# Substitutions in a minibinder against Streptomyces chorismate mutase

The starting design is an 89-residue helical minibinder that rests its first and third helices against chorismate mutase from Streptomyces. All structures and binding outcomes here are model predictions, with nothing measured in an assay.

Target: MSTETARTTPRPATPGTGEDGESGDATAGATAAARSRIDELDGRIIALVQERRTVSAGIQRARVEAGGRRVELAREMEILDRYRGELGRPGTQLAMTLLALCRGQL

Starting design: SEEDLKLFKYYLDKLEKLAKKTRKKADKFSEDSEAYKRLKKLNNKVKKLRKNMKKMDPEDVQWRIGKIYVKLLDLLEEVEEEEAAQLAQ

The two are predicted to dock like this:
Amino acid sequence: MSTETARTTPRPATPGTGEDGESGDATAGATAAARSRIDELDGRIIALVQERRTVSAGIQRARVEAGGRRVELAREMEILDRYRGELGRPGTQLAMTLLALCRGQL
Amino acid sequence: SEEDLKLFKYYLDKLEKLAKKTRKKADKFSEDSEAYKRLKKLNNKVKKLRKNMKKMDPEDVQWRIGKIYVKLLDLLEEVEEEEAAQLAQ
Repeated sequence: MSTETARTTPRPATPGTGEDGESGDATAGATAAARSRIDELDGRIIALVQERRTVSAGIQRARVEAGGRRVELAREMEILDRYRGELGRPGTQLAMTLLALCRGQL
Repeated sequence: SEEDLKLFKYYLDKLEKLAKKTRKKADKFSEDSEAYKRLKKLNNKVKKLRKNMKKMDPEDVQWRIGKIYVKLLDLLEEVEEEEAAQLAQ
């Protein structure tokens, strides 16, 4: 929703009734804190994706050095199924994107 | 490689079975439905991929199999939800 709560129309101050303004200020502060936590979470998610890319590249390199084929379709289907089970249809799309990022093409 | 092609054939067969299962559930609906059109399109993608996979980069074949799988799962879920809604009547 909006990040800004409409200001109450100012009236001559009634002693001891400024709490609406303070409630609005507390809400704005809570929203800002929540957004900061989301930014931090996004940073952690991005870092984990980059780590996953590094691990996947290592697995792919080891596979090539061992002379093995390797398309790991069974493993990829398991990953897709896991994300779908935990996060639903949006999770399946997330998993497809993660697999694409980890192919080493990006 | 020949091992990759065997694996691809195996999973393409699984995709065809999934599409057949989905079609059987969709047979209770109009052939003009969006679900039926999507299913026919996915079946054509499986057929084309099977025909062309020897000439393709194995990682691209794997990627396309995954995309078809996700779309078939989405479609099956939609058809199952519609079937459940009809049985609840």

On the binder's first helix, L7, F8 and Y11 gather around target L73. Along the third, W63, Y69 and V70 cover a largely nonpolar surface that includes target M77, L80, M96 and A100. Binder acids pair with target R69, R84, R89 and R103.

Each trial alters the binder and is compared with the incumbent, the best design so far, which is initially the starting design.

## Trial 1: E59N+L73F

Binder E59 hydrogen-bonds to target Q60, and binder L73 lies against target R84. Once E59N+L73F is introduced, binding is expected to decrease relative to the incumbent. The variant has no reliable pose, so the lost charge cannot be separated from the added bulk.

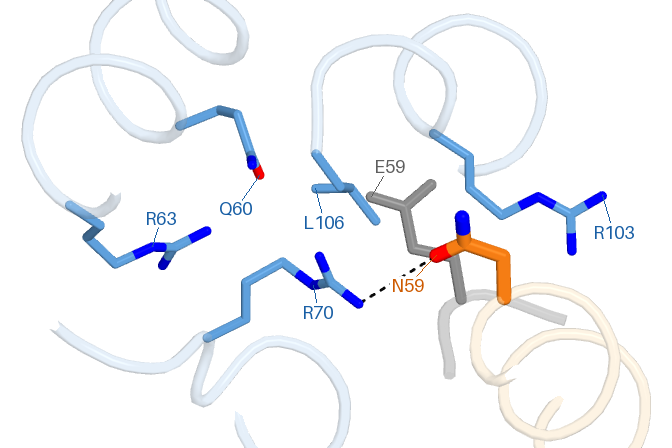
E59N near target Q60, R70 and R103, with the old side chain gray, the new one orange and target residues blue. The close-ups each come from a single predicted structure, whose polar contacts are dashed; the text follows the consensus of the predictions, so the two can differ.

## Trial 2: N43V+Q62M

Binder N43 has no lasting target contact, while Q62 touches target L73 and E76 and hydrogen-bonds to the latter. The predicted association is weaker than the incumbent's. M62 keeps both neighbors but cannot make that bond. The pose shifts toward contacts with target R69, and binder Y11 and I65 leave target L73. Either substitution could be behind the move.

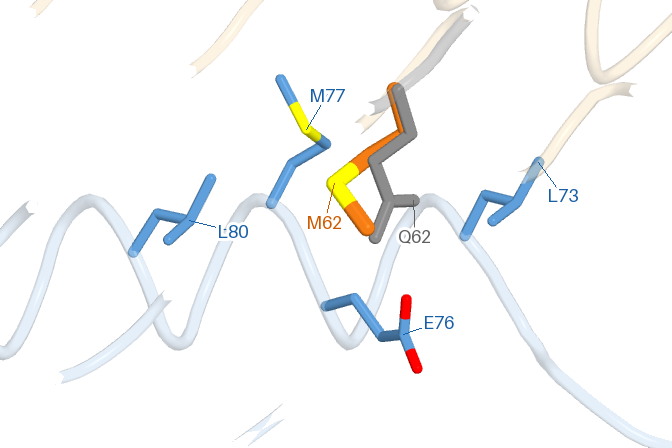
Q62M with target L73, E76, M77 and L80, the old binder laid onto the new pose.

## Trial 3: E59D+E77Y

Binder E59 bonds to target Q60, and E77 forms a salt bridge with target R84. E59D+E77Y is expected to lower affinity sharply. No dependable pose emerges. Shortening one acid and removing another may cost polar contacts at both ends of the helix.

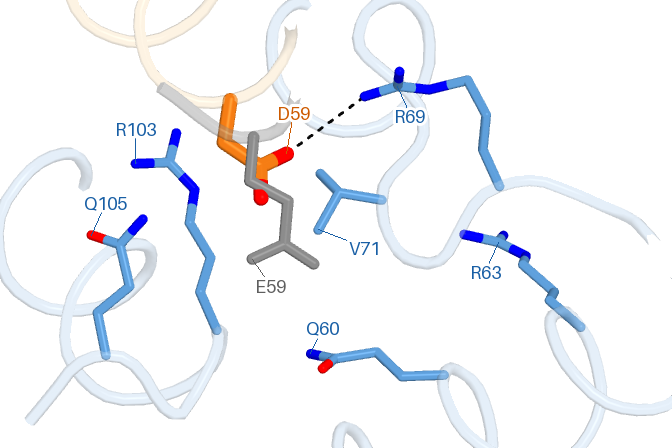
E59D with target Q60, R63 and R103.

## Trial 4: P58A+Q62Y

Binder P58 makes no steady contact, whereas Q62 sits against target L73 and E76. This pair greatly weakens predicted affinity. The binder's placement becomes uncertain. A rigid tyrosine ring may fit poorly at 62, though losing the proline could also alter the start of the helix.

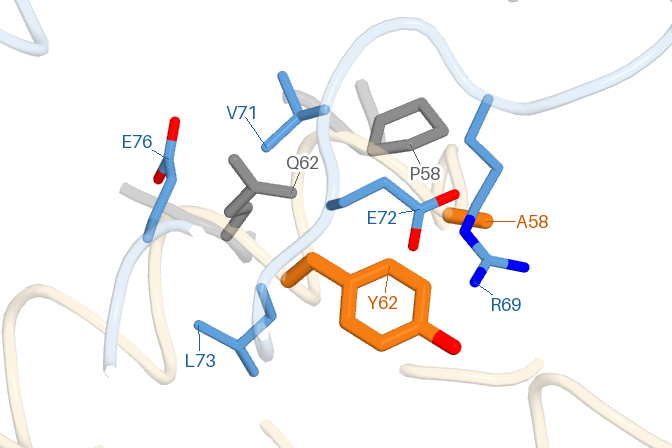
P58A+Q62Y with target V71, L73 and E76.

## Trial 5: I65L+D74T

Binder I65 touches target L73, and D74 forms salt bridges with target R84 and R89. With I65L+D74T, binding is expected to fall far below the incumbent's. There is no trustworthy pose to inspect. Removing the charge between the arginines seems the larger disturbance, but leucine's different branching may also matter.

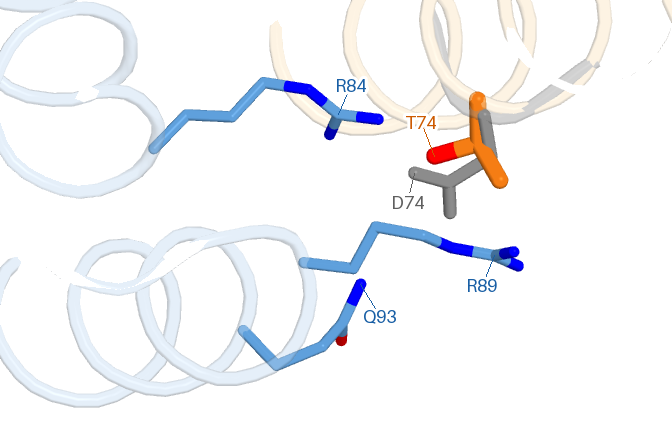
D74T with target R84, R89 and Q93, the variant laid onto the earlier design's pose.

## Trial 6: E59A+Q62L

Binder E59 and Q62 hydrogen-bond to target Q60 and E76, respectively. The modelled association is much weaker in this variant, which finds no convincing pose. Neither new side chain can hydrogen-bond, and their nonpolar surfaces apparently offer too little in return here.

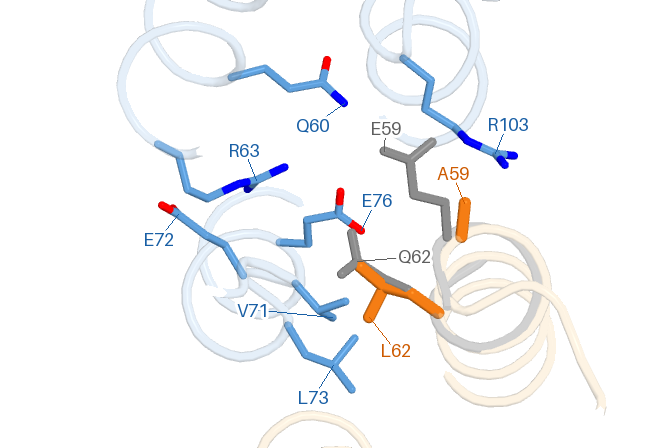
E59A+Q62L with target Q60, L73 and E76, the variant laid onto the earlier design's pose.

## Trial 7: E3Q+L7R

Binder E3 pairs with target R69, and L7 rests on target L73. E3Q+L7R is expected to lower affinity. Q3 loses steady contact, while R7 gains a salt bridge to target E72 but sits near the like charge of target R69. Making this end more positive probably costs more than the new bridge returns.

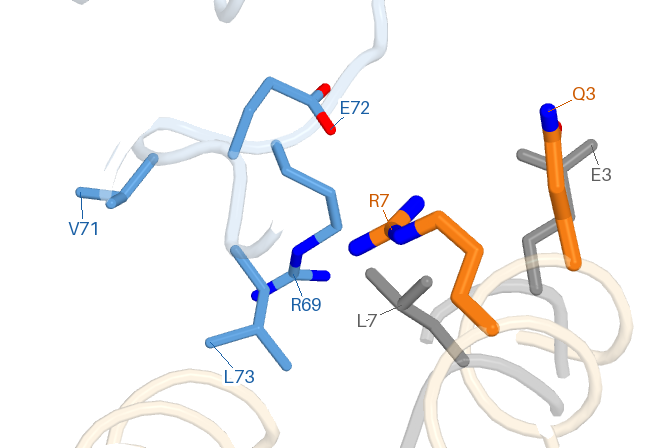
E3Q+L7R with target R69, E72 and L73.

## Trial 8: Y11F+Q62M

Binder Y11 covers target L73, A74 and M77, and Q62 bonds to target E76. Predicted affinity drops steeply, and no pose is well defined. The tyrosine hydroxyl may matter, although it has no identified hydrogen bond, so the contacts leave the size of the loss unexplained.

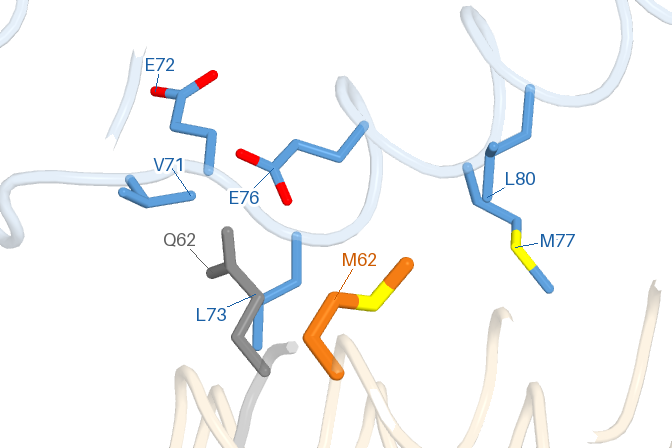
Q62M with target V71, L73 and E76.

## Trial 9: L7E+K28V

Binder L7 lies on target L73, while K28 has no steady target partner. Once L7E+K28V is introduced, binding is expected to increase. E7 still touches target L73 and adds a hydrogen bond to its backbone, and binder L73 gains a backbone hydrogen bond to target R84. V28 makes no lasting contact. Glutamate plausibly suits a spot near both exposed backbone and target R69, though an indirect effect of V28 remains possible. Both substitutions enter the incumbent.

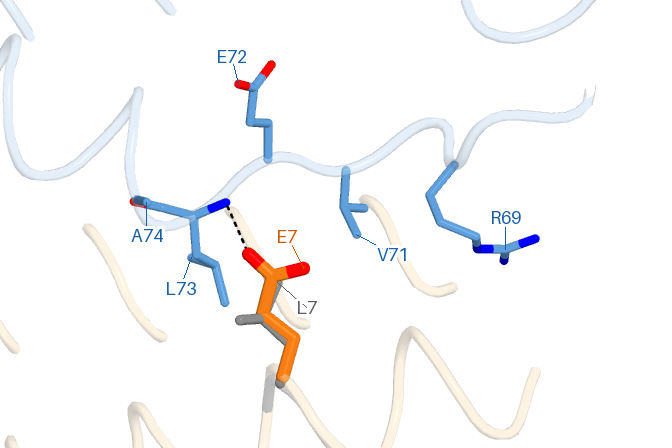
L7E with target R69, L73 and A74.

## Trial 10: G66M+K67E

Binder G66 only grazes target E76, L80 and M96, and K67 rests on target M96. The predicted association is stronger than the incumbent's. M66 packs against target L73, E76, L80 and M96, while E67 scarcely reaches target M96. Binder W63 gains target L99, although V70 leaves target L80 and E7 loses its bond to the backbone of target L73.

Methionine probably fills space that glycine left empty, and it also favors a helix more. The charge reversal at 67 may contribute too. Both are carried forward.

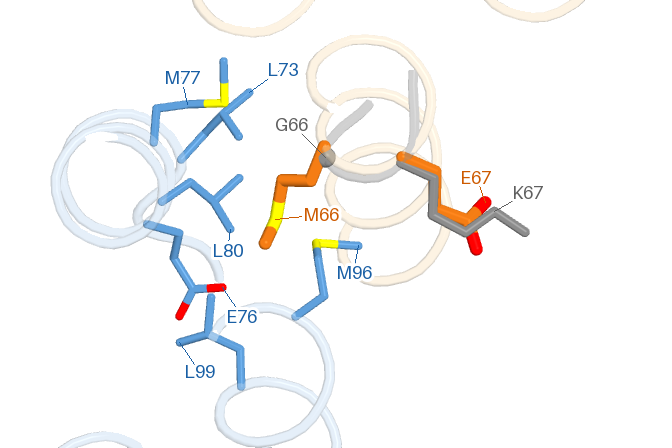
G66M+K67E with target L73, E76, L80 and M96.

## Trial 11: Q62Y+E78Q

Binder Q62 now touches target V71 and L73 and hydrogen-bonds to target E76 and the backbone of E72. Binder E78 pairs with target R89. Q62Y+E78Q is expected to reduce affinity greatly. Y62 retains only target L73, Q78 disengages, and binder E7 loses its hold on target L73 and A74. As in trial 4, the ring may be hard to accommodate.

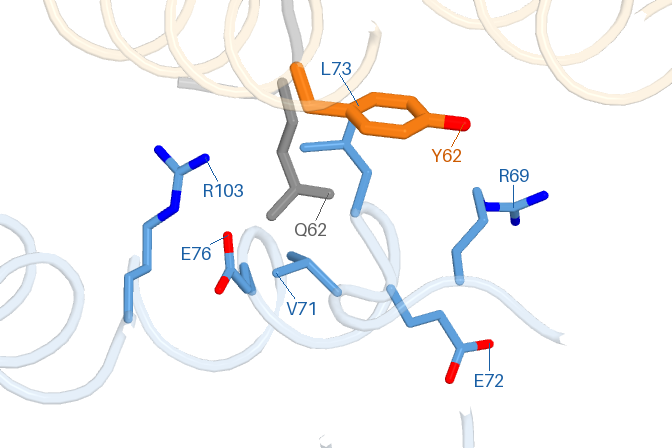
Q62Y with target V71, E72, L73 and E76.

## Trial 12: E3D+Y69L

Binder E3 leans on target R69, while Y69 covers target M77 and D81 and hydrogen-bonds to the latter. This pair weakens predicted affinity. D3 hardly reaches its arginine, L69 keeps only target M77, and binder Y11 loses target A74. Leucine lacks tyrosine's reach and hydroxyl, which likely accounts for part of the decline.

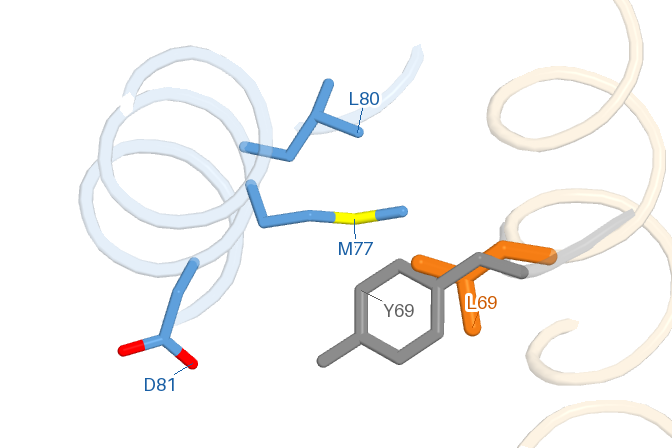
Y69L with target M77, L80 and D81.

## Trial 13: E7W+D74E

Binder E7 now pairs with target R69, touches target L73 and bonds to the backbone of target A74. Binder D74 bridges target R84 and R89. With E7W+D74E, binding is expected to decrease. W7 touches only target A74, and E74 lies against target R89 with neither salt bridge. The charge at 74 is unchanged, which suggests that side-chain length matters there, though the tryptophan may share the blame.

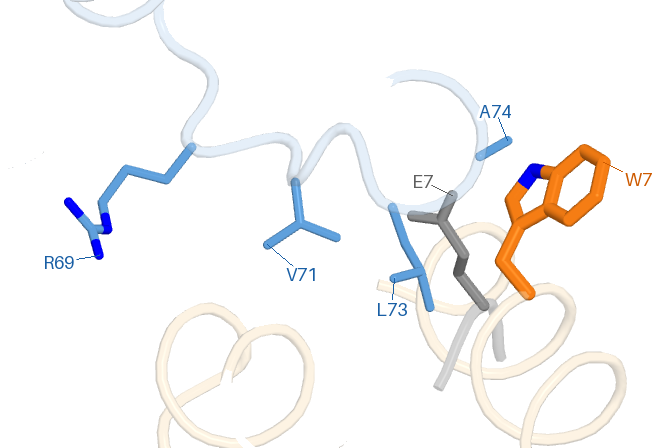
E7W with target R69, L73 and A74.

## Trial 14: E7R+E78R

Binder E7 and E78 form salt bridges with target R69 and R89, respectively. The modelled association is weaker than the incumbent's. Neither new arginine holds a steady contact, as might be expected when positive side chains replace acids facing a positive surface.

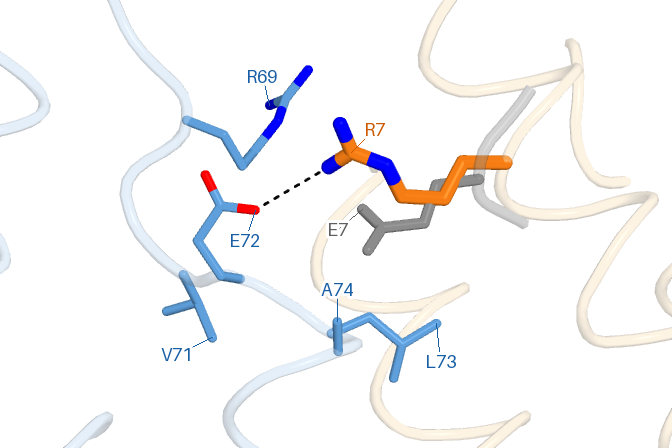
E7R with target R69, E72 and L73.

## Trial 15: L73R+E78N

Binder L73 rests on target R84, and E78 pairs with target R89. L73R+E78N is expected to leave affinity about intact, and the incumbent stays. R73 still lies along target R84 and gains a salt bridge to target D81, perhaps offsetting the repulsion between the arginines. N78 holds target R89 through a hydrogen bond.

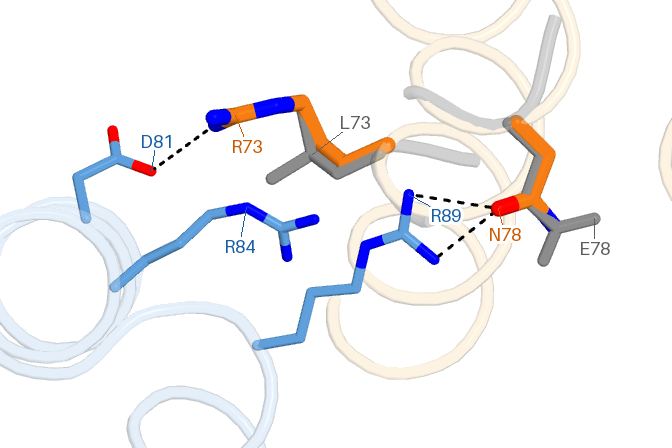
L73R+E78N with target D81, R84 and R89.

## Trial 16: E7I+E59M

Binder E7 engages target R69, L73 and A74. Binder E59 now pairs with target R70, and its backbone bonds to target R103. Predicted affinity stays roughly as it is, so neither substitution is kept. I7 touches target L73 and M59 lies along target R70. Nonpolar packing appears able to compensate for the lost polar contacts, though a gain at one position could mask a loss at the other.

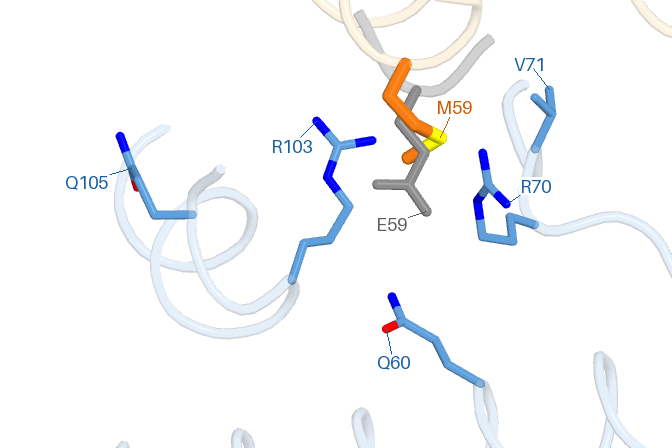
E59M with target R70, V71 and R103.

## Trial 17: E3D+M66N

Binder E3 touches target R69, and M66 spans target L73, E76, L80 and M96. Once E3D+M66N is introduced, binding is expected to decrease. D3 keeps its contact. N66 hydrogen-bonds to target E76 and still touches target L80 and M96, but no longer reaches target L73. Binder Y11 gains a bond to the target backbone, yet a short polar side chain probably fills this mostly nonpolar hollow less well.

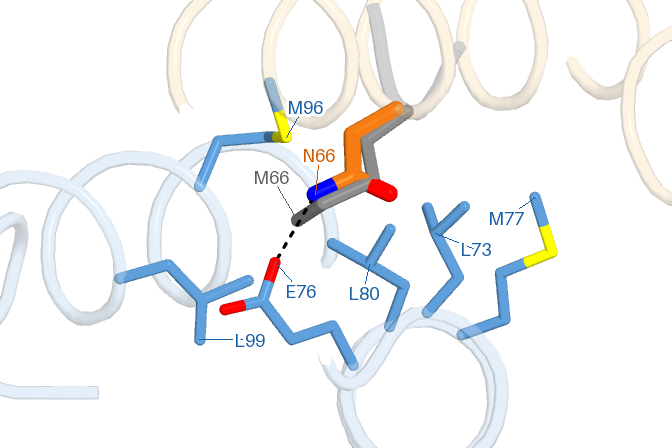
M66N with target L73, E76, L80 and M96.

## Trial 18: L73N+E78D

Binder L73 lies on target R84, and E78 pairs with target R89. The predicted association is about as strong as the incumbent's, which remains in place. N73 only brushes target R84, D78 preserves the salt bridge, and binder D74 gains a backbone hydrogen bond to target R89. Close packing at binder position 73 seems dispensable here.

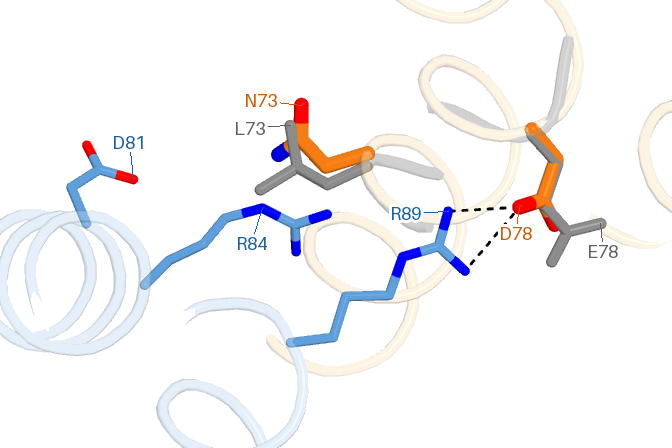
L73N+E78D with target D81, R84 and R89.

## Trial 19: E59V+Q62M

Binder E59 engages target R70 and R103, while Q62 touches target V71 and L73 and bonds to target E72 and E76. E59V+Q62M is expected to raise affinity. V59, M62 and binder P58 all pack against target V71, with M62 also touching target L73 and E76. This nonpolar cluster seems to outweigh the lost polar bonds, including one between binder E77 and target R89.

Q62M accompanied predicted losses in trials 2 and 8, so its value may depend on V59 or on earlier substitutions such as G66M. Both new residues are kept.

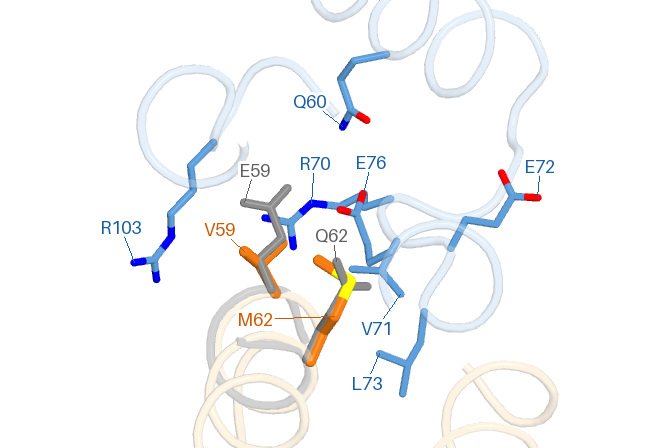
E59V+Q62M with target R70, V71, L73 and E76.

## The final design

The best design overall is the trial 19 variant, which carries L7E+K28V+E59V+Q62M+G66M+K67E. It is predicted to bind far better than the starting design, and its interface is modelled with confidence.

Final design: SEEDLKEFKYYLDKLEKLAKKTRKKADVFSEDSEAYKRLKKLNNKVKKLRKNMKKMDPVDVMWRIMEIYVKLLDLLEEVEEEEAAQLAQ

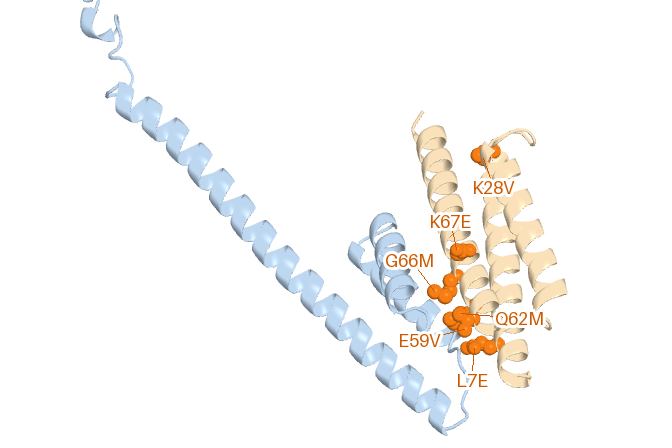
The final complex, with the target pale blue, the binder pale orange and side chains that differ from the start as orange spheres.

## What this target wants from a binder

The predictions favor a nonpolar center flanked by acids. Because substitutions came in pairs, preferences at single positions remain inferences.

In the center, binder F8, Y11, M62, I65 and M66 surround target L73, while W63 and V70 cover the patch around target M96. Position 66 appears to want a long, flexible, nonpolar side chain. Valine at 59 and methionine at 62 are favored together against target V71, with M66 already present. Tyrosine at 69 offers both packing on target M77 and a hydrogen bond to target D81.

At the edges, binder D4 and E7 pair with target R69, D57 with target R70, and D60 with target R103. Binder D74, E77 and E78 meet target R84 and R89, and aspartate looks the best fit of those tried at 74. There is more latitude elsewhere: variants with isoleucine at 7, arginine or asparagine at 73, and aspartate or asparagine at 78 hold level.

The predictions argue against arginine at binder positions 7 and 78, tryptophan at 7, tyrosine at 62, and trimming the tyrosines at 11 and 69. They also caution against dismissing a substitution after a poor pairing, since the same side chain can fare differently among new neighbors.